# Side-chain changes in a minibinder against a DapH/DapD/GlmU-related protein

Target, a bacterial DapH/DapD/GlmU-related protein or one domain of it: YTVTIGDNVLIAPNVTLSVTGHPVHHELRKNGEMYSFPITIGNNVWIGSHVVINPGVTIGDNSVIGAGSIVTKDIPPNVEAAGVPCRVIREINDRDKHYYFKDYK

Starting minibinder, 63 residues: SAPLRIDLADGRMRVERDGKPVEPVDATARDGRRVVVEKRDAQLLDLQLSEDGTLTINTIPAQ

Co-folded model of the target and the binder:
Amino acid sequence: YTVTIGDNVLIAPNVTLSVTGHPVHHELRKNGEMYSFPITIGNNVWIGSHVVINPGVTIGDNSVIGAGSIVTKDIPPNVEAAGVPCRVIREINDRDKHYYFKDYK
Amino acid sequence: SAPLRIDLADGRMRVERDGKPVEPVDATARDGRRVVVEKRDAQLLDLQLSEDGTLTINTIPAQ
Repeated sequence: YTVTIGDNVLIAPNVTLSVTGHPVHHELRKNGEMYSFPITIGNNVWIGSHVVINPGVTIGDNSVIGAGSIVTKDIPPNVEAAGVPCRVIREINDRDKHYYFKDYK
Repeated sequence: SAPLRIDLADGRMRVERDGKPVEPVDATARDGRRVVVEKRDAQLLDLQLSEDGTLTINTIPAQ
């Protein structure tokens, strides 16, 4: 299993990528079963501090992951996503070139 | 900079760029569970693999 990190990725401190997990069903855990799935971070992604990324997640190109998020599912490209569990907040578009953060520039 | 691939096989971490191994910046992190690599613009990534398969990434400015 692998972690792939694309070009121009910014990763803030304390980001955790979990590529290994235990099965949901208790009988499989009783048998000591585990699984591993790759994590893929696309190009030009910004991952905020204290983000956790679960096994098998792909983060699409150009997306921003808000600090403190738990990413349990794939994130499409060109979005801002955040939360626990992480959800898409909005699409990133050309208007975003006119400010740094929220409405500041 | 080119994409990084981090192979976590056998409880060890192997970091590649363009299919070739990346030379670690900090030689003291050669136990296979911690690697410090340059990402871009003199930024260092401190990669640490725990026994449970958790990869922790911290960014460190290159001095």

The site spanned target residues Y1 to T20, a stretch of short strands and loops. In the binder's first strand, L4 and I6 made backbone hydrogen bonds with target I5 and V3. In its sixth strand, L55 and I57 paired likewise with target L17 and V15. Below, residues belong to the binder unless marked as the target's.

Nothing was measured experimentally, and all structures and effects on binding were computed.

## The paired strands and neighbouring loops

The first mutant, A2S/R40T/G53R/L55Q, left computed binding about where it had started. R40 had hydrogen-bonded to target N8, and L55 had rested against target V3. The mutant could not be placed reliably on the target, so the fate of these contacts was unknown. The starting design was kept.

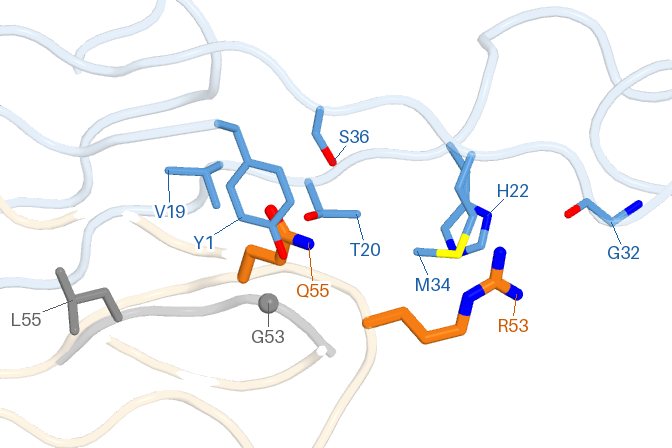
L55Q and G53R laid onto the starting pose near target Y1, V19, T20, H22, G32, M34 and S36, with old side chains gray, new ones orange and target residues blue. Throughout, dashed lines are the polar contacts of just the one model drawn; the text follows the consensus of the predictions, so the two can differ.

With A2P/P3S/E38P/G53L, computed binding was again essentially unchanged. P2 met target T4, S3 made a backbone hydrogen bond with target I5, and K39 bonded to the backbone of target V9. L53 only grazed the target, as the glycine had, and P38 made no lasting contact. The added contacts brought no net predicted benefit, and the changes were dropped.

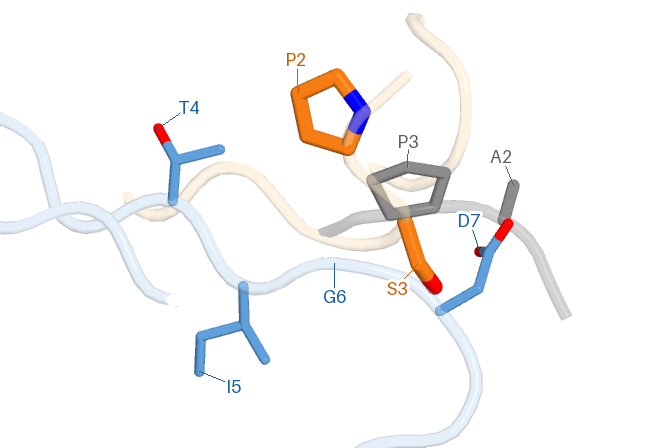
P3S and A2P beside target T4, I5, G6 and D7.

Computed binding went down with S1L/A2Q/R5Q/I6M, for which no dependable complex emerged. S1 had hydrogen-bonded to target D7, while R5 and I6 had lain against target T2 and V3. Losing the serine hydroxyl, or trading a strand-favouring isoleucine for a flexible methionine, may have loosened this edge.

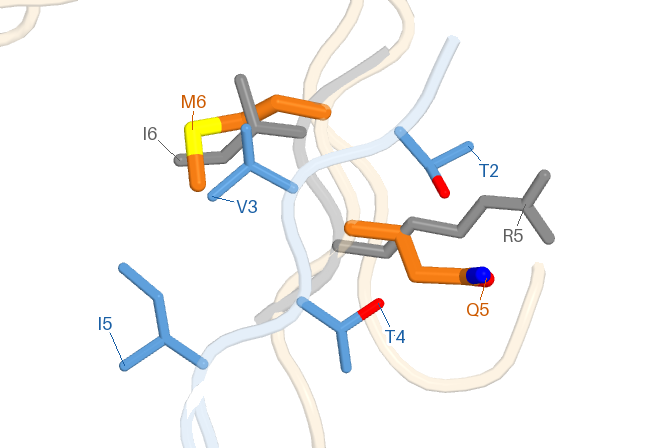
I6M and R5Q opposite target T2, V3, T4 and I5.

R40D/T59P raised computed binding and became the best design so far. T59 had touched target I11 and hydrogen-bonded to its backbone. Proline gave up that bond but sat against target I11, A12 and P13, and T56 gained contact with target T16. A rigid, nonpolar ring plausibly suited this nonpolar target loop. D40 lost the arginine's bond to target N8, and the effects of the two changes could not be separated.

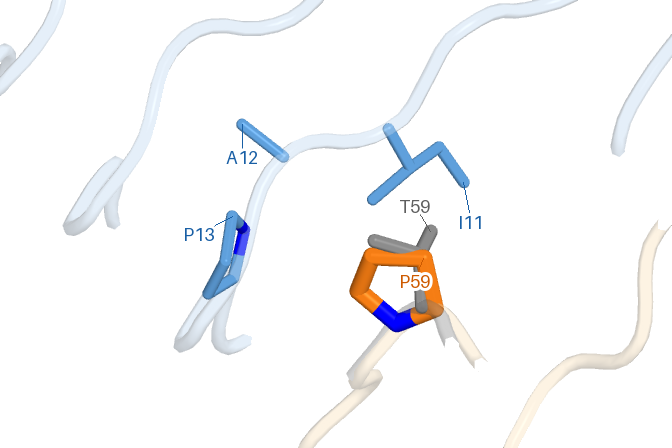
T59P beside target I11, A12 and P13.

Adding A42G/Q43R/Q48E/T54V sent computed binding up again, and all four changes were carried forward. V54 lay against target T16 as the threonine had, offering a similar branched shape without the hydroxyl. R43 brushed target L10 where glutamine had brushed target V9, and positions 42 and 48 had no lasting contact before or after. Elsewhere, P3 met target T4, S1 gained a hydrogen bond to target D7, and K39 switched its bond from the backbone of target G6 to that of target V9. The gain may have come from several small adjustments.

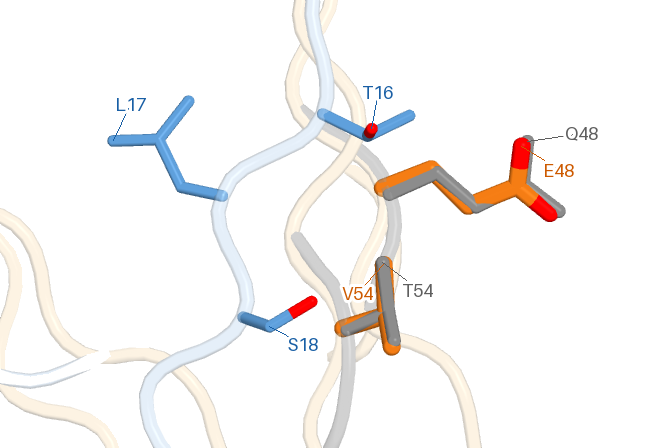
T54V and Q48E, with target T16, L17 and S18.

## Side chains and backbone along the strand edges

L4V/L45M drove computed binding sharply down. V4 kept the backbone bond with target I5, while M45 lost the leucine's light touch on target I11. D40, which by then contacted target D7 and the backbone of target N8, let go of them, although D52 gained a bond to target T20. The small local differences did not readily explain so large a drop; the leucines may also have supported the binder's own packing.

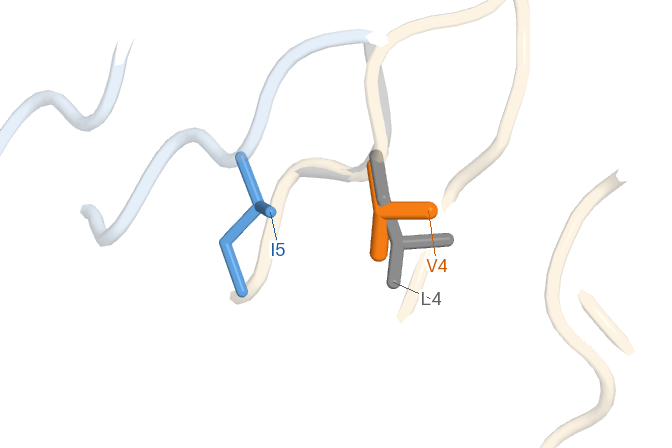
L4V next to target I5.

Computed binding also fell with R5A/I57P. A5 only skimmed target T2, where the arginine had lain closely. P57 still touched target I11 and L17, but proline has no amide hydrogen, and the backbone bond with target V15 disappeared. Neighbouring T56 and N58 lost their contacts with target T16 and N14, suggesting that nonpolar contact could not make up for interrupted strand pairing.

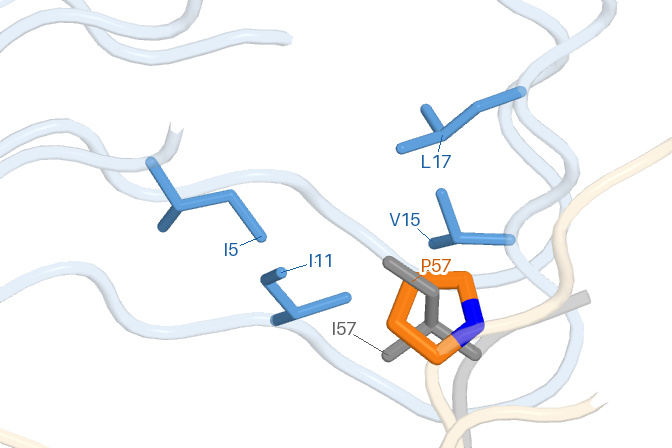
I57P among target I5, I11, V15 and L17.

For K39E/L55V/N58H/P59E, computed binding went far down, and the binder's placement became uncertain. K39 and N58 had bonded to the backbone at target V9 and N14, L55 had touched target V3, and P59 had covered target I11 to P13. Glutamate cannot donate a hydrogen bond as lysine does, and at position 59 it may have put a charge against a nonpolar patch.

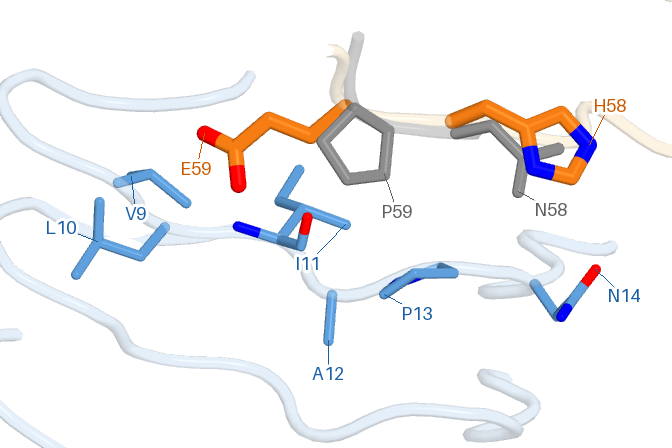
P59E and N58H, with target V9 through N14.

I6L/L55G produced a steep fall in computed binding and no trustworthy bound structure. I6 and L55 had both pressed against target V3 from their separate strands. Glycine removed one side chain and leucine moved the branch point of the other, which could have undone the fit around that valine.

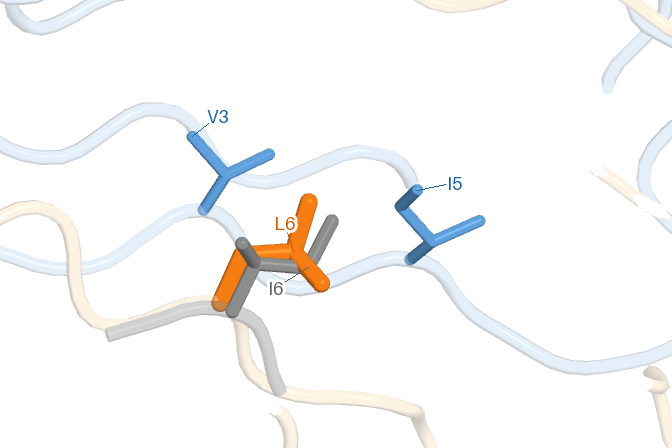
I6L beside target V3 and I5.

The mutant L4F/R5P/L45K likewise lowered computed binding greatly, without settling into a clear position. L4 had paired with target I5, R5 had rested on target T2, and L45 had lightly touched target I11. A bulky ring, a proline within the pairing strand and a charge near a hydrophobic residue were all possible causes.

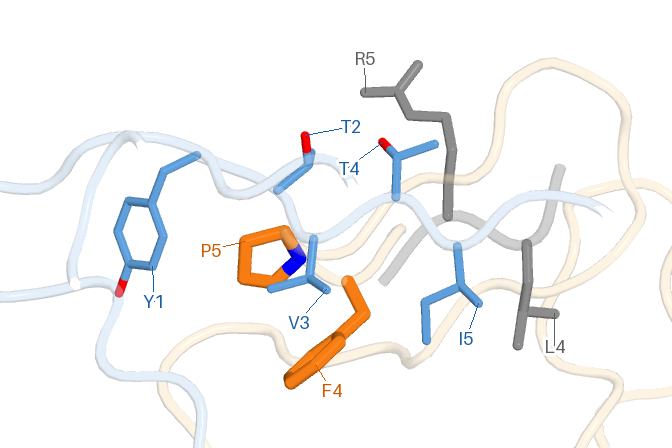
L4F and R5P laid onto the earlier design's pose, with target Y1 through I5.

## The loop around position 40 and the scaffold behind it

With V15L/V36I/K39L/D41N, computed binding went up, giving a new best design so far. L39 gave up the lysine's hydrogen bond to the backbone of target V9, but N41 bonded there instead, where aspartate had made no lasting contact. Asparagine's neutral amide can both donate and accept hydrogen bonds, which may suit exposed backbone. R43 and L45 settled against target L10 and I11, while V54 lost contact with target T16 and P59 with target I11. Positions 15 and 36 stayed off the interface, though they could have contributed indirectly.

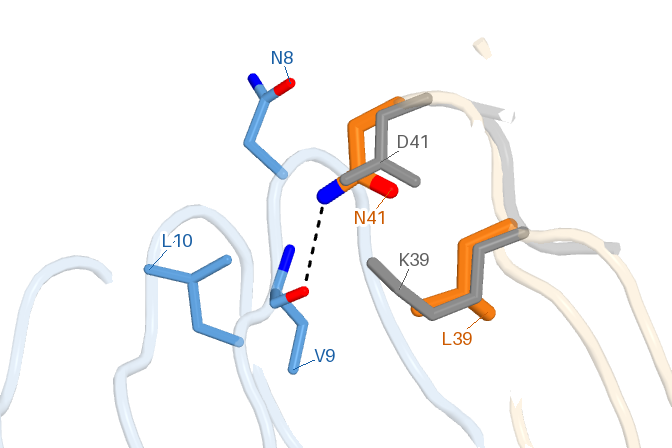
D41N and K39L beside target N8, V9 and L10.

T28L/R30A/V35L brought a further rise in computed binding and was retained. None of these positions held a steady contact with the target before or after, so the contacts did not explain the result. An effect on the binder's own fold was possible.

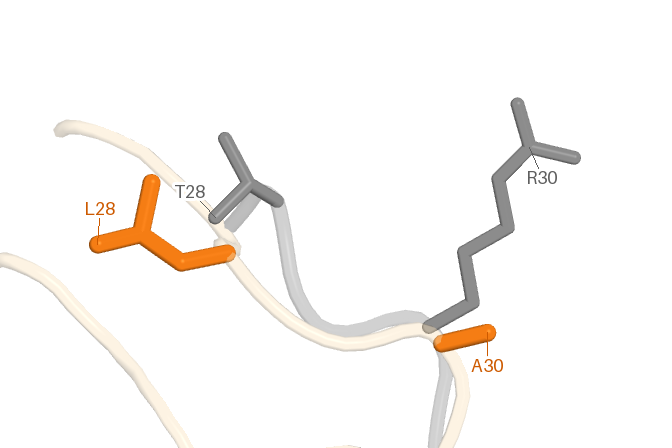
T28L and R30A, with no target residue near enough to be drawn.

## Positions facing target I5 and the target loop from N8 to P13

Computed binding dropped steeply with L4I/L55F/I57V/P59D. The backbone bonds at positions 4, 55 and 57 survived, and I4 and F55 added close contact with target I5 and L17, respectively. However, V57 touched target V15 in place of target L17, D59 lost the proline's contact with target A12, and T56 and N58 disengaged from target T16 and N14. Reshaping the sixth strand and adding a charge at its end apparently cost more than the new contacts returned.

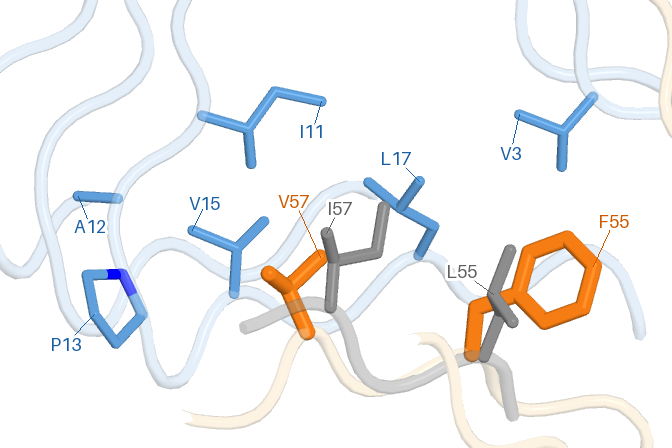
I57V and L55F, with target V3, I11, A12, P13, V15 and L17.

S1H/I6H/N41V/P59W took computed binding far down and left the complex poorly defined. The changes removed the side chains that had hydrogen-bonded to target D7 and V9. They also put a polar ring where I6 had met target V3, and a very large one where P59 had met target A12 and P13. Any of these could have contributed.

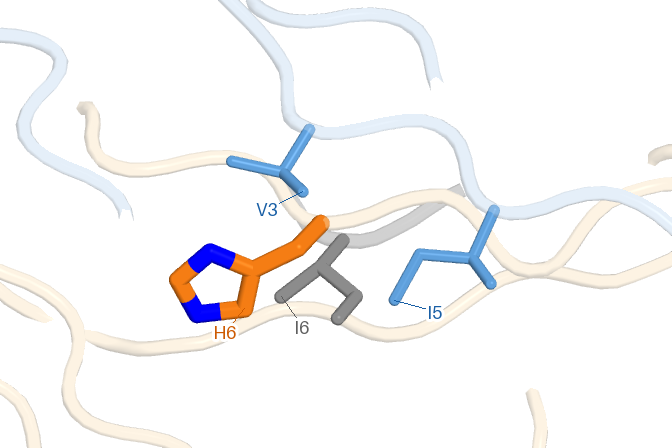
I6H beside target V3 and I5.

A large decrease in computed binding followed N41F/R43Q/L45V/T56V. F41 leaned on target N8 but lacked the asparagine's hydrogen bond to target V9. The shorter Q43 and V45 no longer sat firmly against target L10 and I11, and V56 only grazed target T16. The mutant seemed to have lost much of its reach to the target loop.

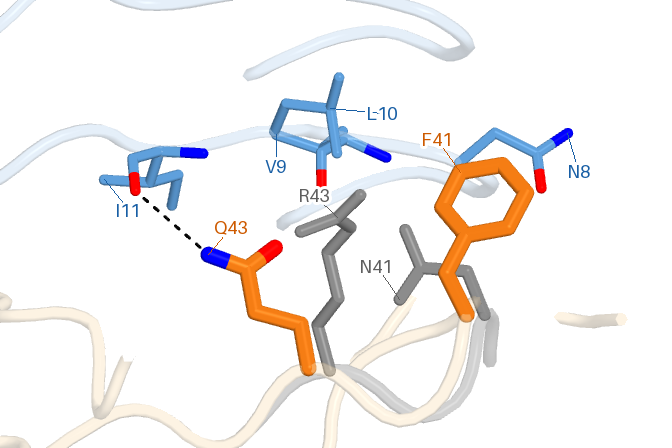
N41F and R43Q along target N8, V9, L10 and I11.

With P3M/L4W/P59L, computed binding went down heavily, and no reliable arrangement was found. P3 had rested on target T4, L4 had paired with target I5, and P59 had lain against target A12 and P13. Replacing the prolines may have freed the backbone at both edges, while tryptophan may have been too large for position 4.

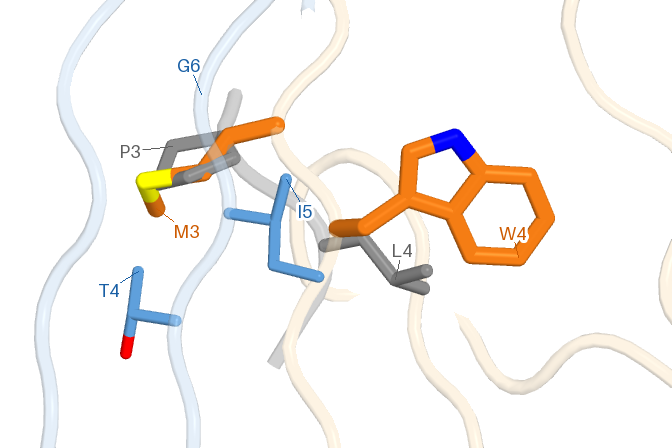
L4W and P3M beside target T4, I5 and G6.

L4S/L45V/P59M also cut computed binding severely, leaving the new contacts undetermined. Serine removed hydrophobic bulk opposite target I5, valine shortened the side chain that had reached target I11, and methionine replaced the ring at target A12 and P13. Together with earlier mutants, this suggested that these positions needed particular shapes as well as nonpolar character.

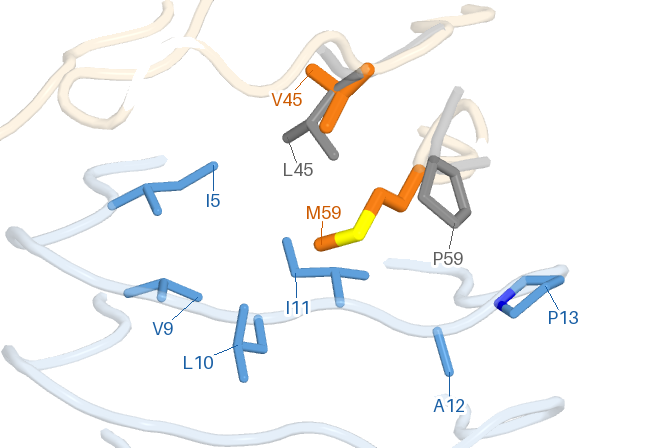
P59M and L45V, with target I5 and V9 through P13.

## The periphery of the interface

M13I/E38R moved computed binding up and was kept. Neither position made lasting contact with the target in either form. Elsewhere, A9 came to rest on target Y1, while G53 lost a backbone bond with target V19 and L55 lost its contact with target V3. These shifts did not clearly account for the gain, which was presumably indirect.

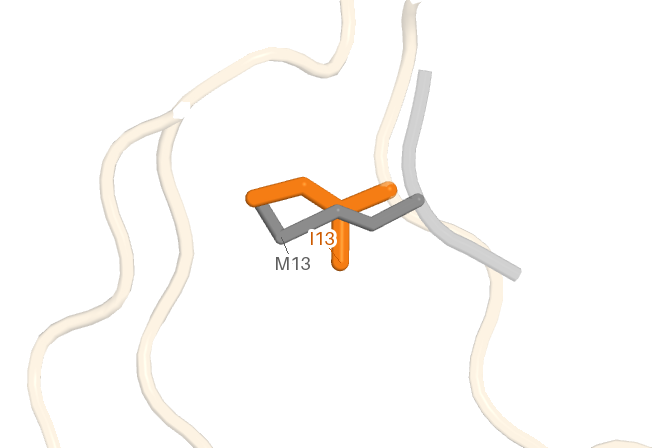
M13I, with no target residue near enough to be drawn.

## The resulting design and the target's preferences

That last mutant was the best overall. It carried M13I/V15L/T28L/R30A/V35L/V36I/E38R/K39L/R40D/D41N/A42G/Q43R/Q48E/T54V/T59P. Its computed binding was far above that of the start, and its interface was predicted with confidence.

Final design: SAPLRIDLADGRIRLERDGKPVEPVDALAADGRRLIVRLDNGRLLDLELSEDGVLTINPIPAQ

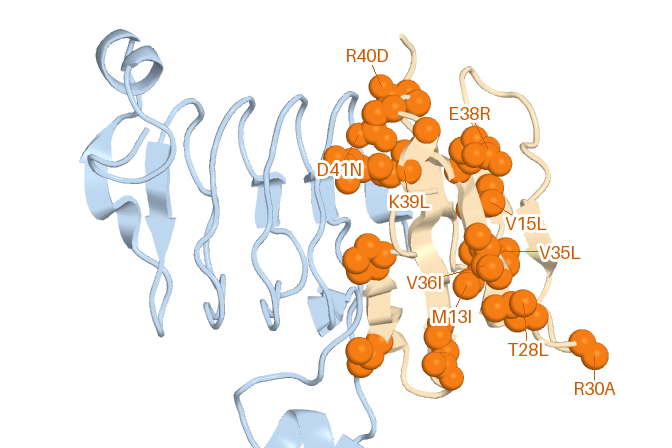
The whole final complex, with the target pale blue, the binder pale orange and side chains that differ from the start as orange spheres.

The predictions favoured a binder that paired backbone to backbone with both target segments: L4, I6 and L8 with target I5, V3 and Y1, and L55 and I57 with target L17, V15 and N14. Medium-sized aliphatic side chains suited these positions, with I6 against target V3, L8 against target V19, and I57 against target I11 and L17. T56 and N58 supported the sixth strand at target T16 and N14.

Along the intervening target loop, the predictions favoured small polar side chains at one end, with S1 bonding to target D7, and D40 and N41 to the backbone of target N8 and V9. D40 was tolerated despite the like charge of target D7 nearby. The nonpolar end was best matched by the long R43 on target L10, leucine at position 45 on target I11, and a compact proline at position 59 against target I11 to P13. Changes away from the interface also raised computed binding.

Because every mutant combined several changes, preferences at single positions remained inferences. Still, computed binding went down in every mutant that replaced L4, I6, L45, I57 or the acquired P59, even with similar residues, and no mutant replacing L55 raised it. The predictions argued against proline in the middle of a pairing strand, and against charges, bulky rings or shortened side chains at these nonpolar positions.